Swapping residues in a nanobody against a RelE/StbE interferase

The target was the mRNA interferase RelE/StbE from Pseudomonadota: MKTYELKFRKNALKEWNRLDATVRRQLSRKLMERLVEPRVESARLSDMPGCYKIKLVASGYRLIYQVIDGELVVLVIAIGKREADAAYRKAHIRLK

The starting nanobody, numbered sequentially along its chain, was: QVKLEESGGGLVQAGGSLRLSCAASERLLSSILIAWFRQAPGAEREFVAVIKWSDGSTYYADSVKGRFTISRDNAKVTVYLQMNNLKREDTAVYFCAVLLIGSSPYRPEEVIYWGQGTQVTVSS

Backbone model:
Amino acid sequence: MKTYELKFRKNALKEWNRLDATVRRQLSRKLMERLVEPRVESARLSDMPGCYKIKLVASGYRLIYQVIDGELVVLVIAIGKREADAAYRKAHIRLK
Amino acid sequence: QVKLEESGGGLVQAGGSLRLSCAASERLLSSILIAWFRQAPGAEREFVAVIKWSDGSTYYADSVKGRFTISRDNAKVTVYLQMNNLKREDTAVYFCAVLLIGSSPYRPEEVIYWGQGTQVTVSS
Repeated sequence: MKTYELKFRKNALKEWNRLDATVRRQLSRKLMERLVEPRVESARLSDMPGCYKIKLVASGYRLIYQVIDGELVVLVIAIGKREADAAYRKAHIRLK
Repeated sequence: QVKLEESGGGLVQAGGSLRLSCAASERLLSSILIAWFRQAPGAEREFVAVIKWSDGSTYYADSVKGRFTISRDNAKVTVYLQMNNLKREDTAVYFCAVLLIGSSPYRPEEVIYWGQGTQVTVSS
């Protein structure tokens, strides 16, 4: 069973480090699942190929990652609150 | 879901040594950290040592630095805590823990999965 390595873009790592510890723990649990099976169809972002989202319903945080199969990497692109699609907008800009 | 099983605890005289083991139920991801925490009666869980699974880099609490060594065996999917020159204040339940990404200070609320714990008792 292949597993993926987790990496962060520089600005996504800054966002990660500013999160409350509870939010980081919740995102970590979901990321561990995604490192085993990263391509979750229901989480796919249609206008950003190879990208997927993780949502924390209670806190309103979203994390966007890109799957790079050739390197077996899950790359965290952006983290932000649901409001104004902050994580989505950040990821879109950063992937240009 | 990772399940952790600690072993190696027991009763030991002050100045003695013990080696704790933490076996994982399945292959560990390269990006995770495996840590040891401990809890004395009436106290909060406190950080002891951590190892990054991918490259084996380590970090220790000041209270155990120089006396404890954390290490790993990739083939057995096991992390060890070699505890030397044990003191009465090292008496605690020792817990193996999984974290994904973190830095000092390592706090219990960052832990994703806990083991069941193994008792270490240091007698004078």

All structures and binding changes here came from computer prediction, and none was measured in a lab.

The first step gave the binder tyrosine in place of both Arg27 and Leu29, alanine in place of Val111 and serine in place of Tyr113. It scored far below the starting design, which remained the template for further swaps. Leu29 had rested against the target's Thr3, Met32 and Leu35, and Tyr113 against Met32. Disturbing that largely oily patch may have been costly, but the variant had no reliable pose to confirm it.

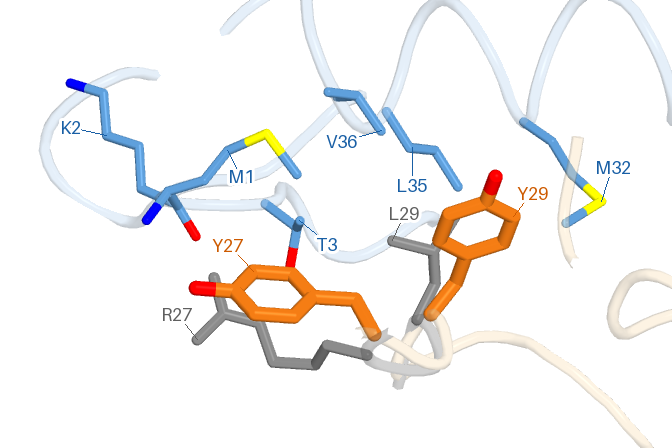
Tyrosines at binder positions 27 and 29, overlaid on the earlier pose near the target's Met1, Thr3, Met32 and Leu35, with old side chains gray, new ones orange and target residues blue. Throughout, dashed lines are the polar contacts of just the one model drawn; the text goes by what most predictions agree on, which may be fewer bonds.

Next came methionine in place of Arg27, glycine in place of Ser30, leucine in place of Val98 and phenylalanine in place of Ile112. The modelled interaction got far weaker, with no dependable placement. Only Ile112 had made substantial contact, against the target's Ser28, Arg29 and Met32, where a ring might have been too bulky.

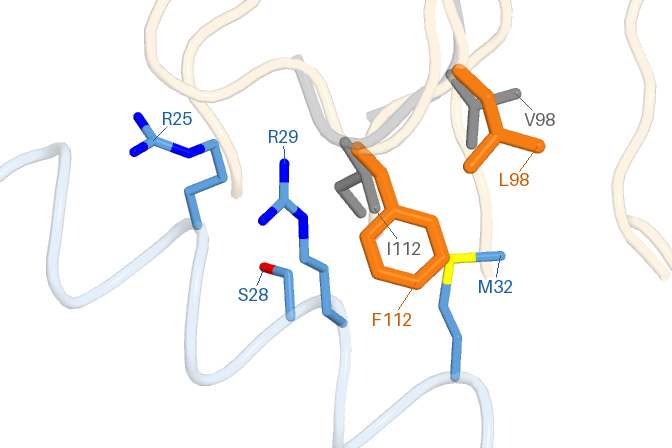
Phe112 and Leu98 overlaid on the earlier pose, near the target's Arg25, Ser28, Arg29 and Met32.

Phenylalanine in place of Gly102, in the CDR3 loop, scored level with the template and was not kept. Neither residue touched the target steadily, although contacts shifted elsewhere and the binder's Lys52 formed a salt bridge with the target's Glu5.

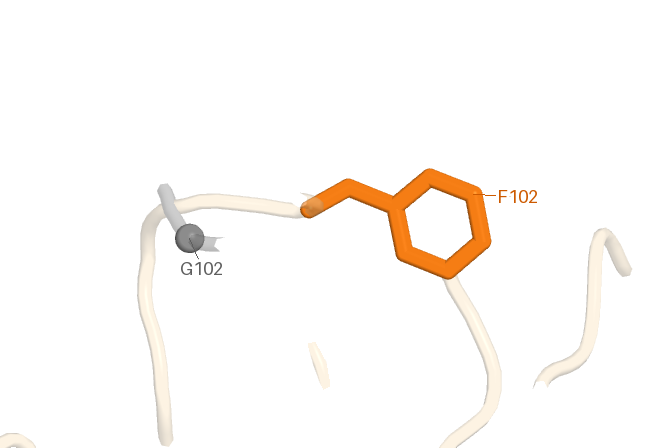
Phenylalanine in place of Gly102, with the old binder overlaid on the new pose.

The following step combined phenylalanine in place of Gly102, glycine in place of Ser54, and alanine in place of both Glu109 and Val111. The modelled interaction got stronger, and this became the template. Position 109 actually loosened its hold on the target's Ala21 and Arg25. Meanwhile the binder's Leu29 reached the target's Val36, and its Ser31 and Lys52 both bonded to Glu5. Two of those gains had appeared in the previous step without benefit, so the contacts left the improvement largely unexplained.

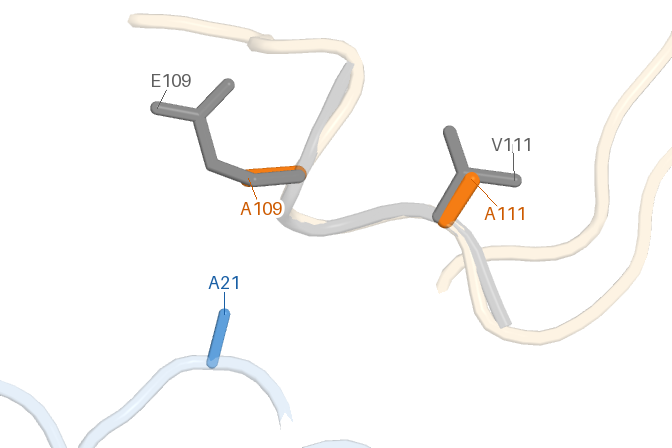
Ala109 and Ala111 near the target's Ala21, with the old binder overlaid on the new pose.

A variant with methionine in place of Ser31, threonine in place of Ile32, leucine in place of Ile112 and serine in place of Tyr113 scored below the template. Leu112 kept the old contacts, but Met31 gave up serine's hydrogen bonds to the target's Glu5 and Leu6 backbone. Thr32 only grazed the target's Met32, and Ser113 let go of Arg29 and Met32. Any of these losses could have mattered.

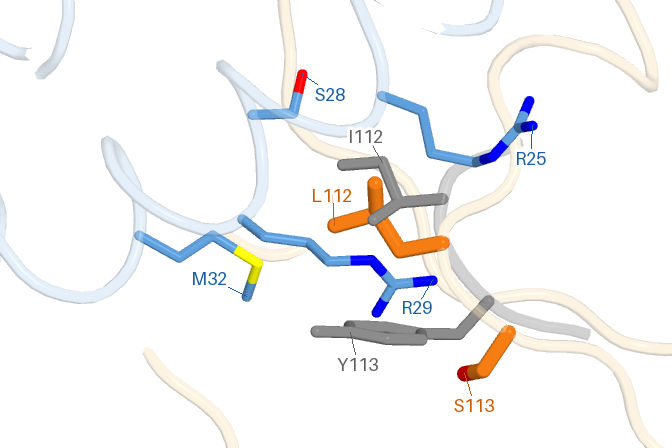
Leu112 and Ser113 with the target's Arg25, Ser28, Arg29 and Met32.

With arginine in place of Leu29, in CDR1, the modelled interaction got weaker. Arginine still met the target's Thr3 but left Met32, Leu35 and Val36, and the binder's nearby Ser31 lost its hydrogen bonds. A charged side chain was probably a poor partner for this hydrophobic surface.

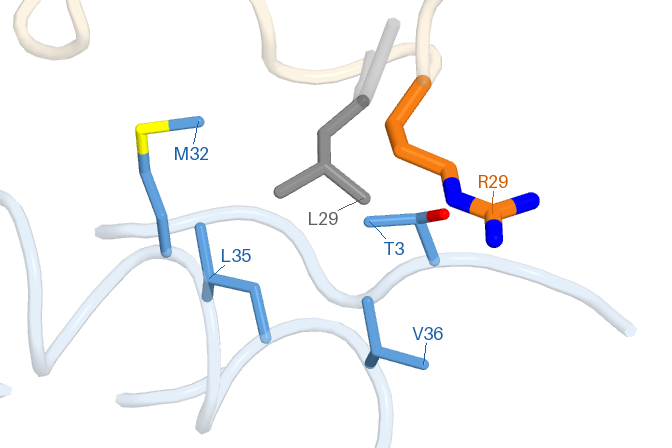
Arginine in place of Leu29, with the target's Thr3, Met32, Leu35 and Val36.

Threonine in place of Ser30 left the modelled interaction about the same. Both small polar residues only brushed the target around Thr3 and Glu5, so the extra methyl group apparently had little to do.

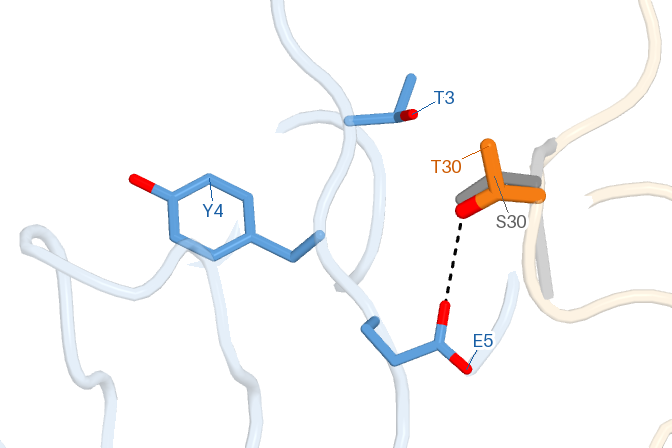
Threonine in place of Ser30, beside the target's Thr3, Tyr4 and Glu5.

Another step brought serine in place of Leu29, phenylalanine in place of Ser31, aspartate in place of Ile32 and asparagine in place of Tyr113. It scored far below the template and gave no trustworthy pose. The side chains it removed from around the target's Met32 were largely nonpolar and their replacements polar, while phenylalanine lacked Ser31's hydrogen-bonding hydroxyl. Both kinds of contact probably suffered.

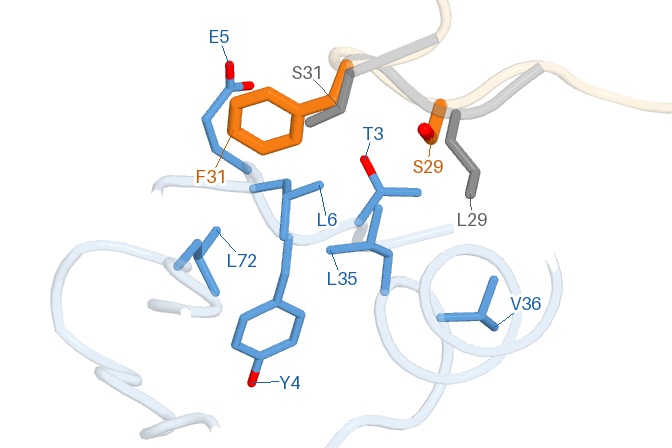
Phe31 and Ser29 overlaid on the earlier pose, near the target's Thr3, Glu5, Leu6, Leu35 and Val36.

Phenylalanine in place of Ile32 and proline in place of Leu100 made the modelled interaction far weaker, leaving the pose uncertain. Leu100 had nestled against the target's Leu6, Ser28 and Met32, and Ile32 against Met32. Proline has a shorter reach than leucine and restricts the backbone, so it may have both emptied this site and bent CDR3.

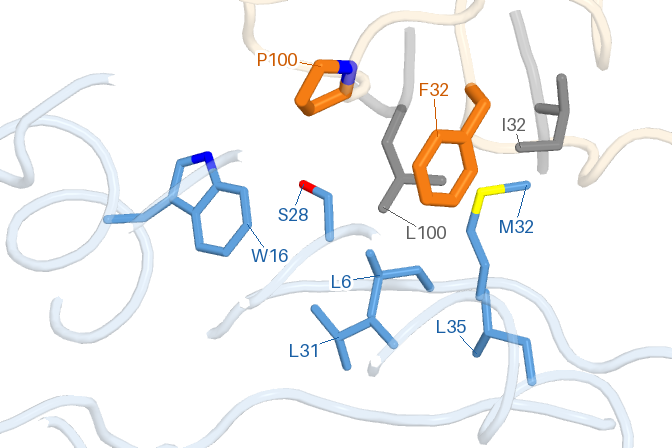
Pro100 and Phe32 with the target's Leu6, Trp16, Ser28, Leu31 and Met32.

Proline in place of Leu100 was then paired with threonine in place of Tyr113, and again scored far below the template without a reliable pose. The shared proline was the natural suspect, though this variant also lost the tyrosine that had covered the target's Arg29 and Met32.

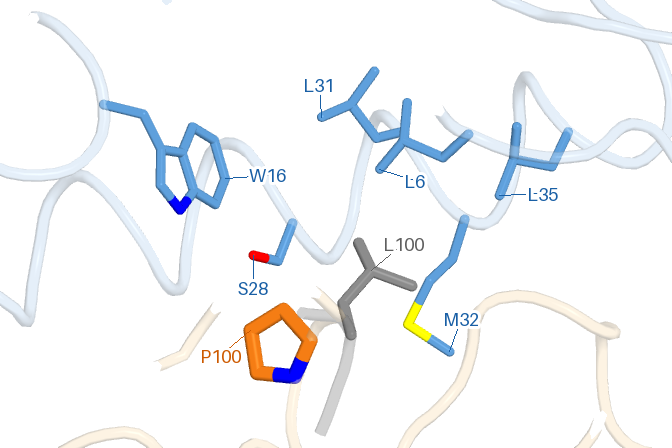
Proline in place of Leu100, with the target's Leu6, Trp16, Ser28, Leu31 and Met32.

When arginine went in place of Ser31, the modelled interaction got far weaker, and the binder could not be placed with confidence. Serine had hydrogen-bonded to the target's Glu5 and to the backbone of Leu6, in a strand. Arginine might seem a good match for glutamate, but so close an approach to the backbone probably left no room for it.

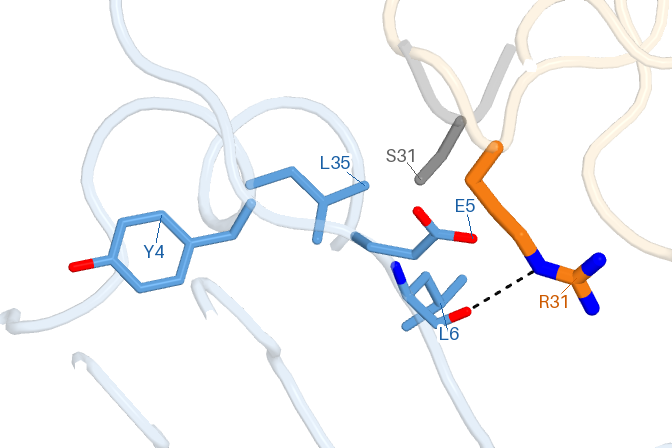
Arginine in place of Ser31, with the target's Tyr4, Glu5, Leu6 and Leu35.

Arginine in place of Lys52, in CDR2, scored about even with the template. Either positive side chain made the salt bridge to the target's Glu5.

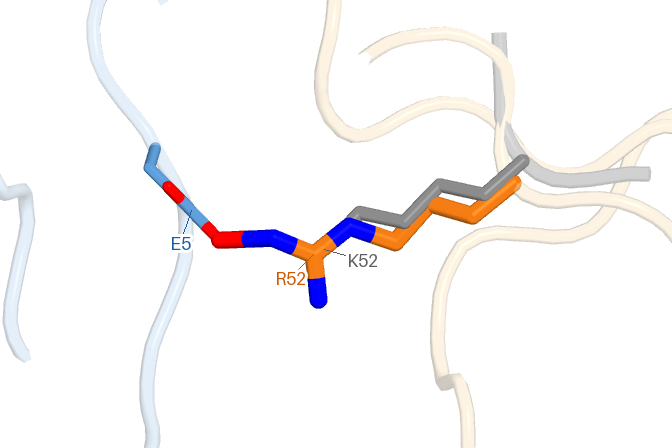
Arginine in place of Lys52, beside the target's Glu5.

Alanine in place of Ile112 left the modelled interaction essentially unchanged. Side-chain contact with the target's Ser28, Arg29 and Met32 disappeared, but the backbone hydrogen bond to Arg29 survived, and the binder's Ser31 shifted its bonding to the target's Tyr4 backbone. Bulk at position 112 seemed dispensable.

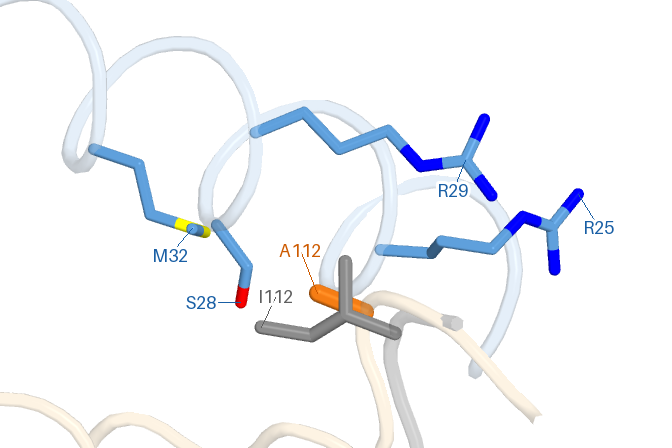
Alanine in place of Ile112, with the target's Arg25, Ser28, Arg29 and Met32.

With threonine in place of Tyr106, the modelled interaction got stronger, and the variant became the template. Neither residue had steady contact with the target. However, the binder's previously idle Phe102 now settled against the target's Leu6, Phe8 and Leu13, a hydrophobic patch well suited to an aromatic ring. The smaller residue may have let CDR3 rearrange. The gain came despite the loss of the bonds to the target's Glu5 and the contact with Val36.

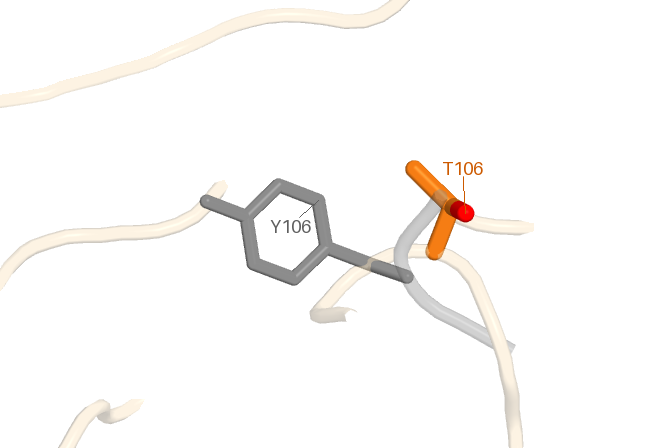
Threonine in place of Tyr106, with the old binder overlaid on the new pose.

Threonine in place of Leu100 scored far below this template. Leucine had touched the target's Leu6, Ser28 and Leu31, whereas threonine reached only Ser28. Together with the proline variants, this suggested that the site needed leucine's length and nonpolar surface.

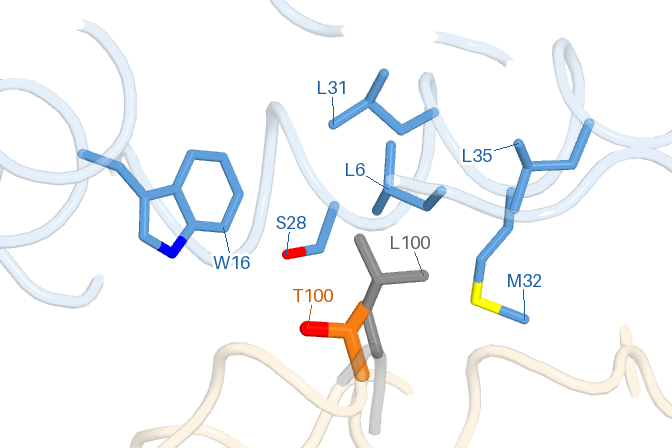
Threonine in place of Leu100, with the target's Leu6, Trp16, Ser28, Leu31 and Met32.

The next step put phenylalanine in place of Leu29, tryptophan in place of Phe102, proline in place of Ser103 and threonine in place of Arg107. The modelled interaction got weaker. Phe29 traded the target's Met32 and Leu35 for Met1 and Val36. Trp102 kept none of phenylalanine's contacts with the target's Leu6, Phe8, Leu13 and Trp16, perhaps because of its size or the neighbouring proline. Ser31 also lost its hydrogen bond to the target's backbone.

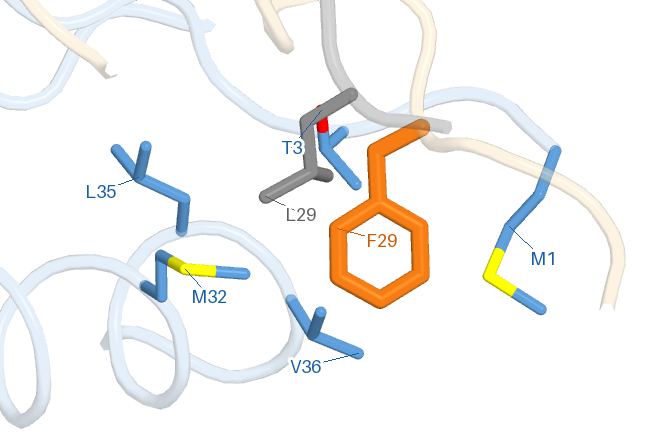
Phenylalanine in place of Leu29, with the target's Met1, Thr3, Met32, Leu35 and Val36.

Asparagine in place of Arg107 and proline in place of Ile112 scored above the template, and both were carried forward. Arg107 had sat close to the target's Arg24, so a neutral residue probably relieved repulsion. Pro112 preserved isoleucine's contacts, including the backbone hydrogen bond to the target's Arg29, and may have stiffened the loop. The binder's Leu100 also reached the target's Trp16 and Met32. Neither swap was tested alone, so the credit could not be divided.

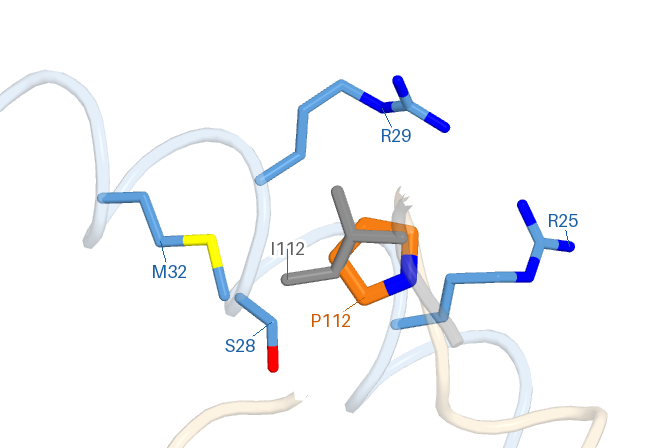
Proline in place of Ile112, with the target's Arg25, Ser28, Arg29 and Met32.

Then came glutamine in place of Leu99, alanine in place of Ser103, aspartate in place of Pro112 and glycine in place of Tyr113. The modelled interaction got far weaker, with no convincing pose. Leu99 and Ser103 had made only glancing contact. The likelier causes were a charge beside the target's Met32 and the loss of the ring that had lain over it and Arg29.

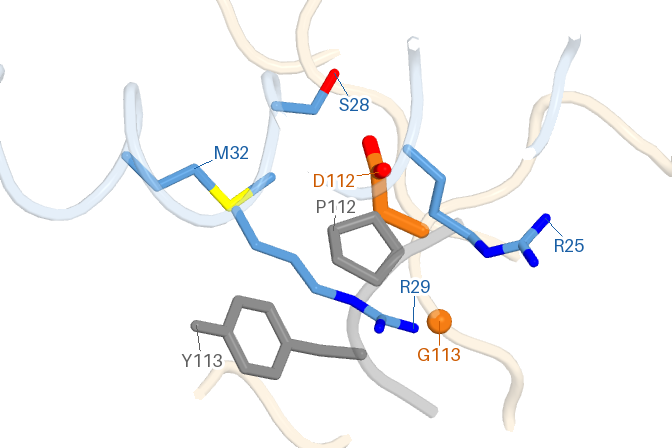
Asp112 and Gly113 with the target's Arg25, Ser28, Arg29 and Met32.

The best design carried Gly54, Phe102, Thr106, Asn107, Ala109, Ala111 and Pro112, and its predicted interface was confident and scored far above the start: QVKLEESGGGLVQAGGSLRLSCAASERLLSSILIAWFRQAPGAEREFVAVIKWGDGSTYYADSVKGRFTISRDNAKVTVYLQMNNLKREDTAVYFCAVLLIFSSPTNPAEAPYWGQGTQVTVSS

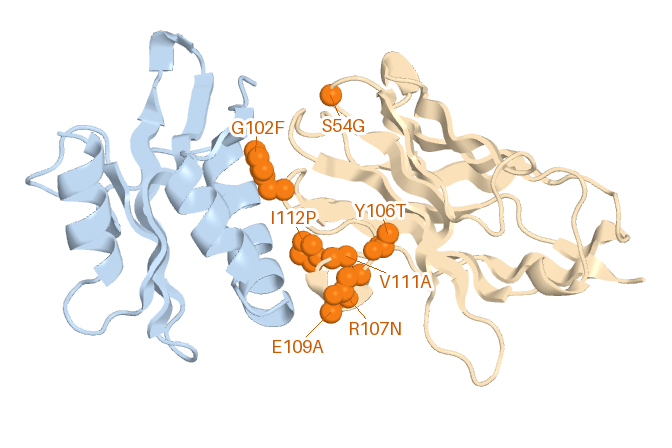
The whole final complex, with the target pale blue, the binder pale orange and side chains that differ from the start as orange spheres.

The predictions favored a hydrophobic core with polar contacts around it. On the binder, they favored leucine at 29, against the target's Met32 and Leu35, and leucine at 100, among Leu6, Trp16, Leu31 and Met32. Phenylalanine at 102 covered the target's Leu6, Phe8, Leu13 and Trp16, but engaged only after threonine went in at 106. A small serine at 31 bonded to the target's Leu6 backbone, and the binder's Glu110, never varied, paired with the target's Arg24. Proline fitted at 112, where alanine was also tolerated. Tyrosine at 113 looked worth keeping, since every variant without it scored lower, although all carried other swaps.

The predictions argued against charge at binder position 29, long or bulky side chains at 31, short or polar ones at 100, and probably a positive charge at 107, next to the target's Arg24. A salt bridge to the target's Glu5 appeared optional.